Antibody Fv designs against antibiotic biosynthesis monooxygenase

The target is antibiotic biosynthesis monooxygenase from Actinomycetes bacterium: MTIVIRGTLPVRADKRDEAIAAFIAVSEGSESEAGCQVYRFSEDVREPNTFIITEHWDDEAALGGHFQTAHMAAFTSIVGDLLAGAPDVVKYQVSSFGPLHG

The starting Fv, numbered sequentially along each chain, is: VH: EVQLVQSGAEVKKPGSSVKVSCKASGYSSSGHPLSWVRQAPGQGLEWMGEILPIFRATYYAQKFQGRVTITADESTSTAYMELSSLRSEDTAVYYCARQDNETLSLAYWGQGTLVTVSS VL: NFMLTQPHSVSESPGKTVTISCTRSSGSIDSEDVQWYQQRPGSAPTTVIYRDDERPSGVPDRFSGSIDSSSNSASLTISGLKTEDEADYYCQSLDDDTGEIVFGGGTKLTVL

Every structure and binding outcome described here is computed, not measured.

The first design changes light-chain Gly99 to Ser, and our model estimates that this boosts binding. In CDR-L3, the glycine only grazes target Ala61, Gly64, Gly65 and Gln68. Serine hydrogen-bonds to the backbone of Ala61 and Gly65 and rests against Gly64, while heavy-chain Tyr59 gains contact with target Ala61. The small residues of this target helix probably leave its backbone within reach of a short polar side chain. This design becomes the parent, the best so far and the base for further mutations.

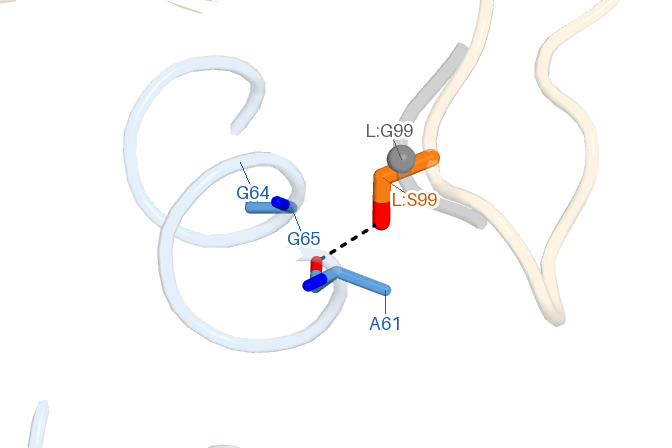
Light-chain Gly99 to Ser, with the old residue in gray, the new side chain in orange and target Ala61, Gly64 and Gly65 in blue. Here and below, any dashes link polar atoms that lie close in one sampled model; some don't hold up in repeat predictions, and the text doesn't count them.

Heavy-chain Gly31 to Ser reads as a loss in predicted affinity. This CDR-H1 position keeps its backbone hydrogen bond to target Thr76 and adds packing against the same residue, so the contacts do not explain the loss. Glycine may allow a loop shape that serine adopts less easily. The parent keeps the glycine.

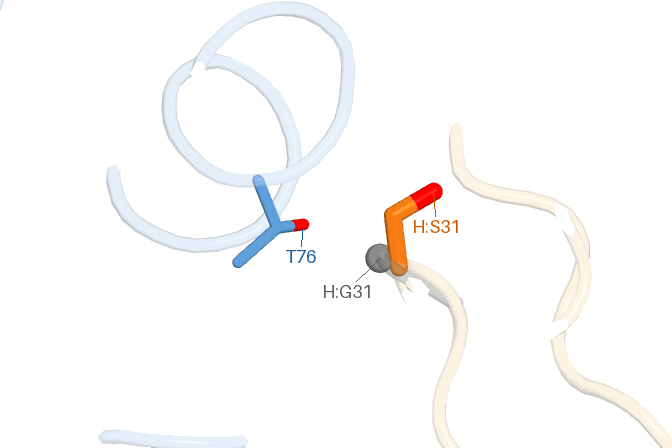
Heavy-chain Gly31 to Ser beside target Thr76.

For heavy-chain Leu52 to Tyr, predicted affinity is sharply down. The parent's CDR-H2 leucine lies against target Phe67 and Thr76. With tyrosine, the complex cannot be modelled reliably, so there are no new contacts to compare. A longer, rigid ring with a polar tip may not fit the space, and leucine stays.

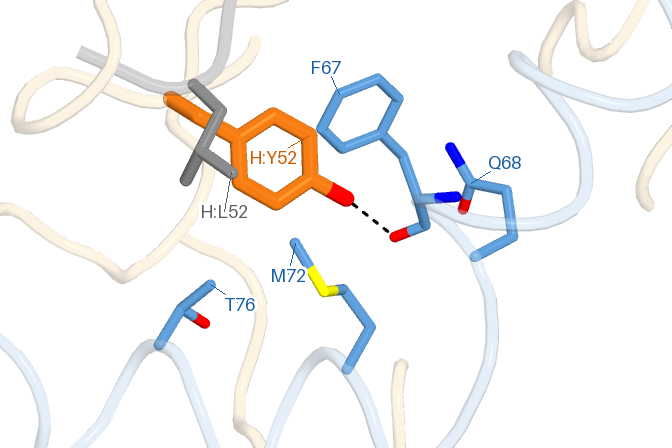
Heavy-chain Leu52 to Tyr with target Phe67, Gln68, Met72 and Thr76.

Under heavy-chain Phe55 to Val and Asn101 to Leu, computed affinity for the target goes down steeply. In the parent, Phe55 of CDR-H2 covers a hydrophobic patch of target Met72, Phe75, Pro87 and Val89. Asn101 of CDR-H3 hydrogen-bonds to target Thr76, Ser77 and the backbone of Ala73. The mutant has no dependable placement on the target. Valine has less reach than phenylalanine and a leucine side chain cannot hydrogen-bond, so either could be responsible. Both are dropped.

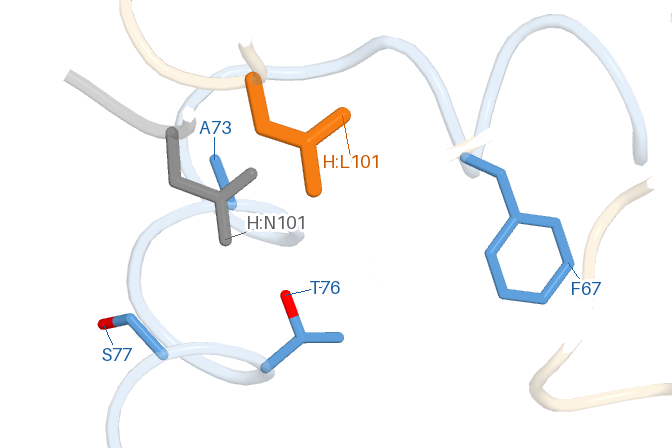
Heavy-chain Asn101 to Leu with target Phe67, Ala73, Thr76 and Ser77.

Our model estimates that light-chain Ser99 to Asn leaves binding about the same. Like serine, asparagine hydrogen-bonds to the backbone of target Ala61 and Gly65 and sits against Gly64, which suggests that either small polar residue serves. Elsewhere, heavy-chain Ile54 gains packing while Phe55 and Tyr59 of the same chain lose some. The parent retains serine.

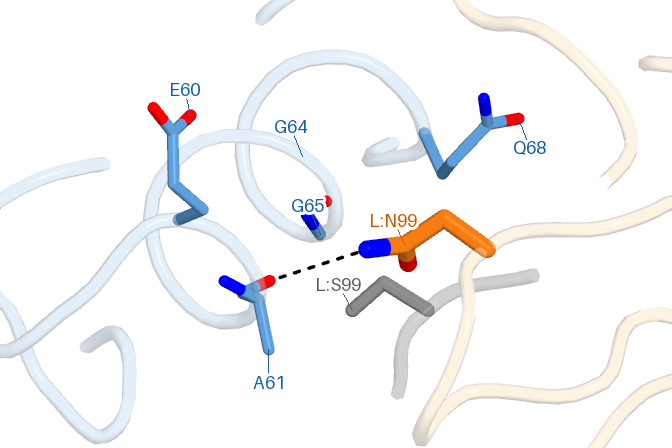
Light-chain Ser99 to Asn with target Glu60, Ala61, Gly64, Gly65 and Gln68.

Light-chain Asp97 to Met together with Ser99 to Lys reads as a large loss in predicted affinity. The parent's Asp97 only brushes target Ala61, whereas its Ser99 bonds to the target helix backbone. Lysine may be too long for that close approach, but the mutant's binding geometry is uncertain and the methionine could also matter. Neither is kept.

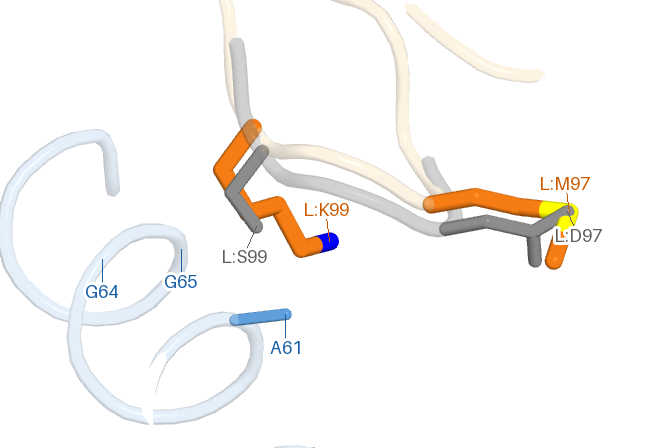
Light-chain Ser99 to Lys and Asp97 to Met with target Ala61, Gly64 and Gly65.

For heavy-chain Ile54 to Val, Phe55 to Met and Tyr59 to Gln, plus light-chain Ser99 to Asn, predicted affinity is far down. No trustworthy complex emerges. Since the asparagine is tolerated alone, suspicion falls on the CDR-H2 mutations. They shorten a residue at the edge of the interface and remove the rings that cover the target's Phe75 patch and its Glu60, Ala61 and Gly64. The parent is unchanged.

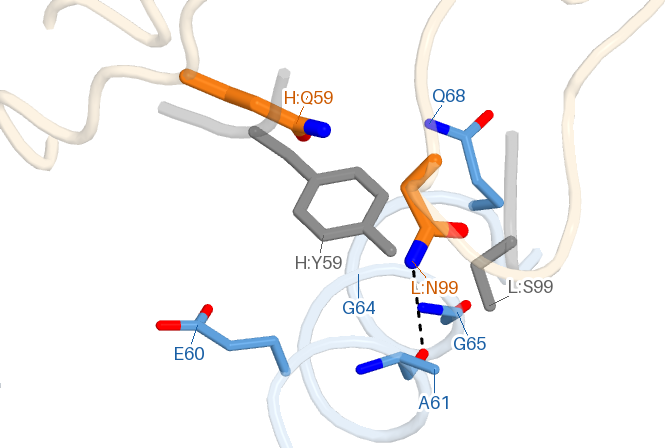
Light-chain Ser99 to Asn and heavy-chain Tyr59 to Gln with target Glu60, Ala61, Gly64, Gly65 and Gln68.

Under heavy-chain Ser105 to Thr and light-chain Ile101 to Lys, modelled affinity goes up. Heavy-chain position 105 makes no lasting target contact with either residue. Nor does the CDR-L3 isoleucine, but the long, flexible lysine that replaces it hydrogen-bonds to target Gln68. Heavy-chain Ile54 also gains contact with target Val79, while heavy-chain Tyr59 leaves Ala61 and Asn101 loses its bond to Thr76. The lysine bond is a plausible source of the gain, although neither mutation is tested alone. Both pass into the new parent.

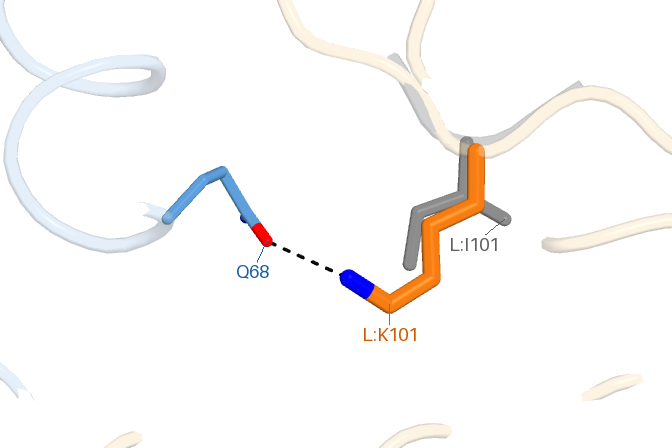
Light-chain Ile101 to Lys beside target Gln68.

Our model estimates that light-chain Glu32 to Gln makes no real difference to binding. Neither residue at this CDR-L1 position holds a contact with the target, which probably explains why removing the charge matters little. The parent stays as it is.

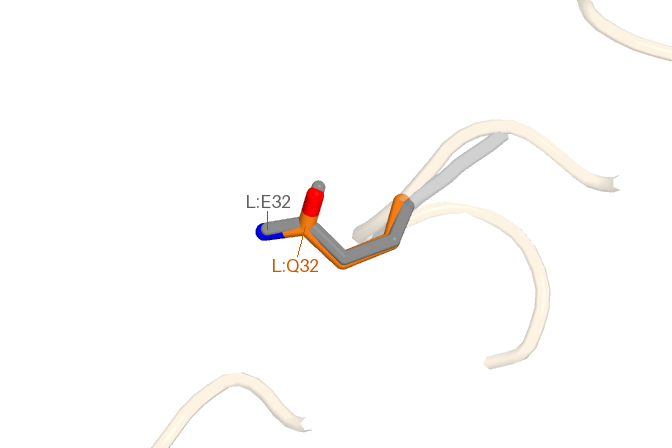
Light-chain Glu32 to Gln, with no target residue near enough to draw.

Heavy-chain Ile54 to His reads as a large loss in expected affinity. Both side chains lie against target Val79. Heavy-chain Leu52 loses its packing with target Thr76, yet heavy-chain Tyr59 and Asn101 gain contacts, so the contacts alone do not account for so large a drop. A polar ring may be a poor partner for this hydrophobic surface. Isoleucine is retained.

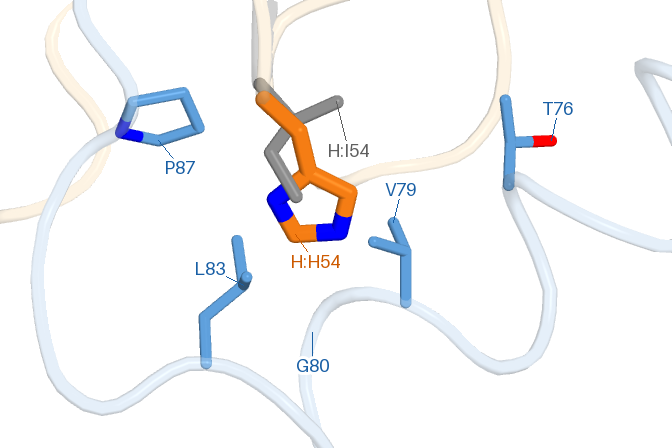
Heavy-chain Ile54 to His with target Thr76, Val79, Gly80, Leu83 and Pro87.

For heavy-chain Gln99 to Ile, predicted affinity is sharply down. The CDR-H3 glutamine only skims target Gln68 and Ala73, and isoleucine makes no persistent contact. Target Gln68 loses its hydrogen bond with heavy-chain Glu50 and its packing with light-chain Leu94, gaining a bond to the backbone of light-chain Ser99. In this parent, the binder's glutamine may help organize the polar groups around Gln68. The design is set aside.

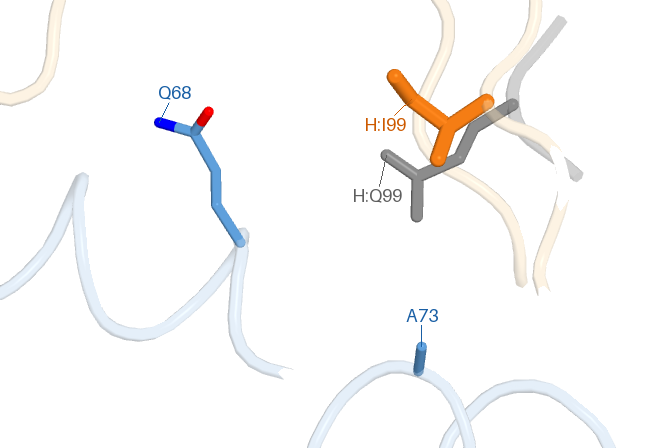
Heavy-chain Gln99 to Ile with target Gln68 and Ala73.

Under heavy-chain Pro33 to Leu and Gln99 to Ile, with light-chain Glu32 to Gln and Leu94 to Ile, computed affinity goes up. The CDR-H1 proline has no stable target contact, whereas Leu33 nestles against target Phe67 and Gln68. Light-chain Ile94 touches Gln68 more lightly than leucine does, and the other two new residues stay clear of the target. Gln68 again trades heavy-chain Glu50 for the light-chain Ser99 backbone, and heavy-chain Ile54 loses its packing with target Val79.

Alone, heavy-chain Gln99 to Ile is predicted to be very harmful and light-chain Glu32 to Gln neutral, so context matters. The added hydrophobic packing of Leu33 may suit the rearranged site, but no design isolates it. All four mutations enter the new parent.

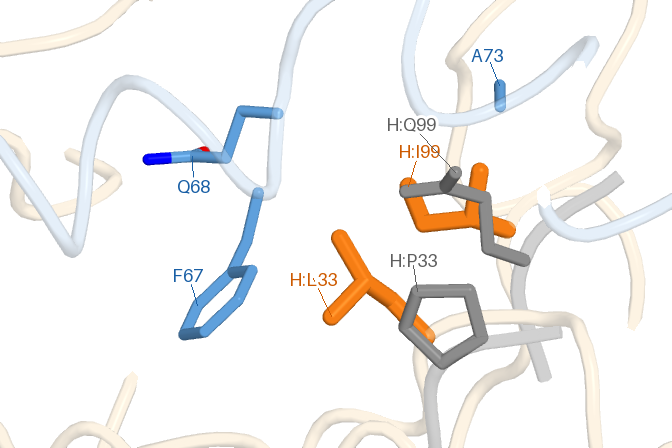
Heavy-chain Pro33 to Leu and Gln99 to Ile with target Phe67, Gln68 and Ala73.

Our model estimates that heavy-chain Gly31 to Thr and Asn101 to Ile, with light-chain Ile94 to Ala and Thr98 to Phe, greatly diminish binding. On the heavy chain, Thr31 loses the backbone bond to target Thr76, and Ile101 still contacts target Ala73 but bonds to neither it nor Ser77. On the light chain, Ala94 loses touch with target Gln68 and Ser99 gives up its bond to Ala61 and its packing with Gly64. Light-chain Phe98 gains contacts with target Gly65 and Gln68, apparently too little to offset the lost hydrogen bonds. None is carried forward.

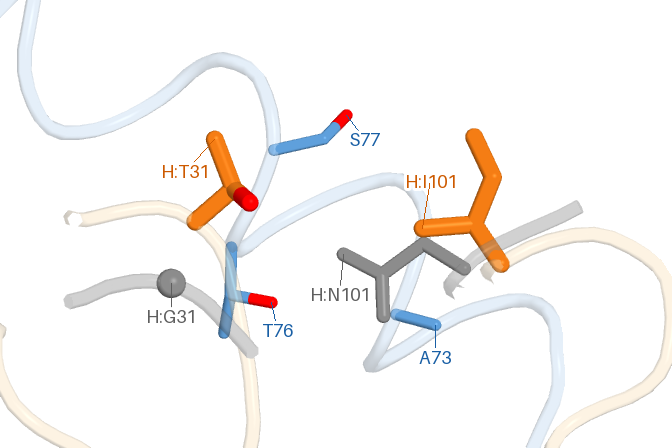
Heavy-chain Asn101 to Ile and Gly31 to Thr with target Ala73, Thr76 and Ser77.

Heavy-chain Leu33 to Tyr with Leu104 to Asn reads as a large loss in predicted affinity. Tyr33 keeps contact with target Phe67 but not Gln68, and the polar Asn104 in CDR-H3 gives up leucine's packing against target Ala70. Several CDR-H2 contacts shift too. Losing a well-fitted hydrophobic side chain at either position could explain the drop, and both leucines stay.

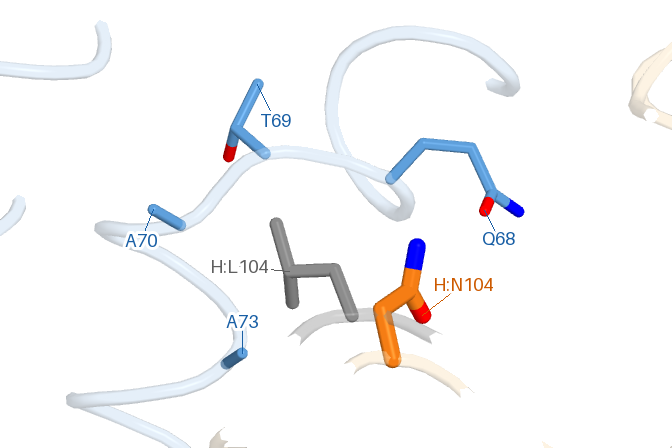
Heavy-chain Leu104 to Asn with target Gln68, Thr69, Ala70 and Ala73.

For heavy-chain Leu33 to Phe, Leu52 to Ile, Phe55 to Leu and Leu104 to Phe, predicted affinity is far down. Phe33 meets target Phe67, Met72 and Ala73 but leaves Gln68, Ile52 adds Phe67, and Phe104 spreads over Ala70, Ala73 and Ala74. Leu55, however, loses the packing with target Phe75 and Pro87, and heavy-chain Asn101 loses its hold on Ala73. The new rings may crowd the asparagine out, though the four effects cannot be separated. The parent stands.

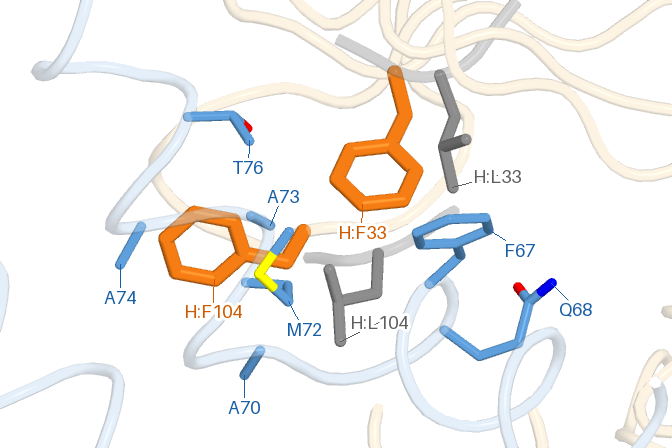
Heavy-chain Leu33 to Phe and Leu104 to Phe with target Phe67, Gln68, Ala70, Met72, Ala73, Ala74 and Thr76.

The best design overall carries heavy-chain Pro33 to Leu, Gln99 to Ile and Ser105 to Thr, and light-chain Glu32 to Gln, Leu94 to Ile, Gly99 to Ser and Ile101 to Lys. It is predicted to bind far better than the starting Fv, with a confidently modelled interface.

Its sequence is: VH: EVQLVQSGAEVKKPGSSVKVSCKASGYSSSGHLLSWVRQAPGQGLEWMGEILPIFRATYYAQKFQGRVTITADESTSTAYMELSSLRSEDTAVYYCARIDNETLTLAYWGQGTLVTVSS VL: NFMLTQPHSVSESPGKTVTISCTRSSGSIDSQDVQWYQQRPGSAPTTVIYRDDERPSGVPDRFSGSIDSSSNSASLTISGLKTEDEADYYCQSIDDDTSEKVFGGGTKLTVL

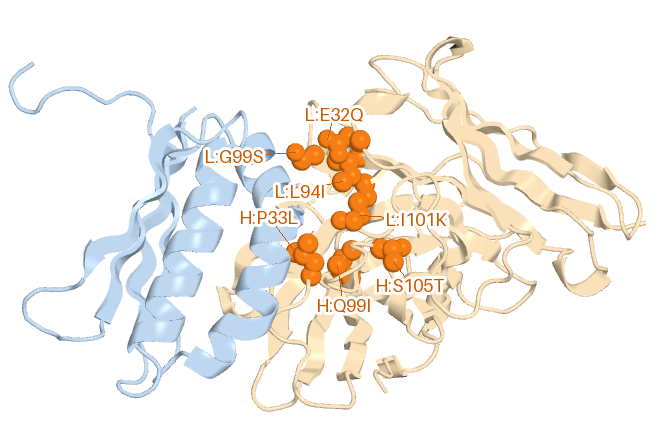
The final complex, with the target in pale blue, the binder in pale orange and side chains that differ from the start as orange spheres.

Against this largely helical site, the predictions favor closely fitted hydrophobic side chains on the heavy chain. Leucines at 33, 52 and 104 meet target Phe67 and Gln68, Thr76, and Ala70 respectively, and Ala57 also touches Phe67. Aromatic Phe55 covers target Phe75 and Pro87, and Tyr59 lies along Glu60 and Gly64. The favored hydrogen-bond partners are serine or asparagine at light-chain 99 for the helix backbone, light-chain Lys101 for target Gln68, heavy-chain Asn101 for Ala73 and Ser77, and the backbone of heavy-chain Gly31 for Thr76.

On the heavy chain, the predictions disfavor serine at 31, tyrosine at 52, histidine at 54, and isoleucine at 99 without its accompanying mutations. Less certainly, because the evidence comes from combined mutations, they argue against removing the rings at heavy-chain 55 and 59, adding rings at 33 or 104, making 101 hydrophobic or 104 polar, and placing a long charged residue at light-chain 99.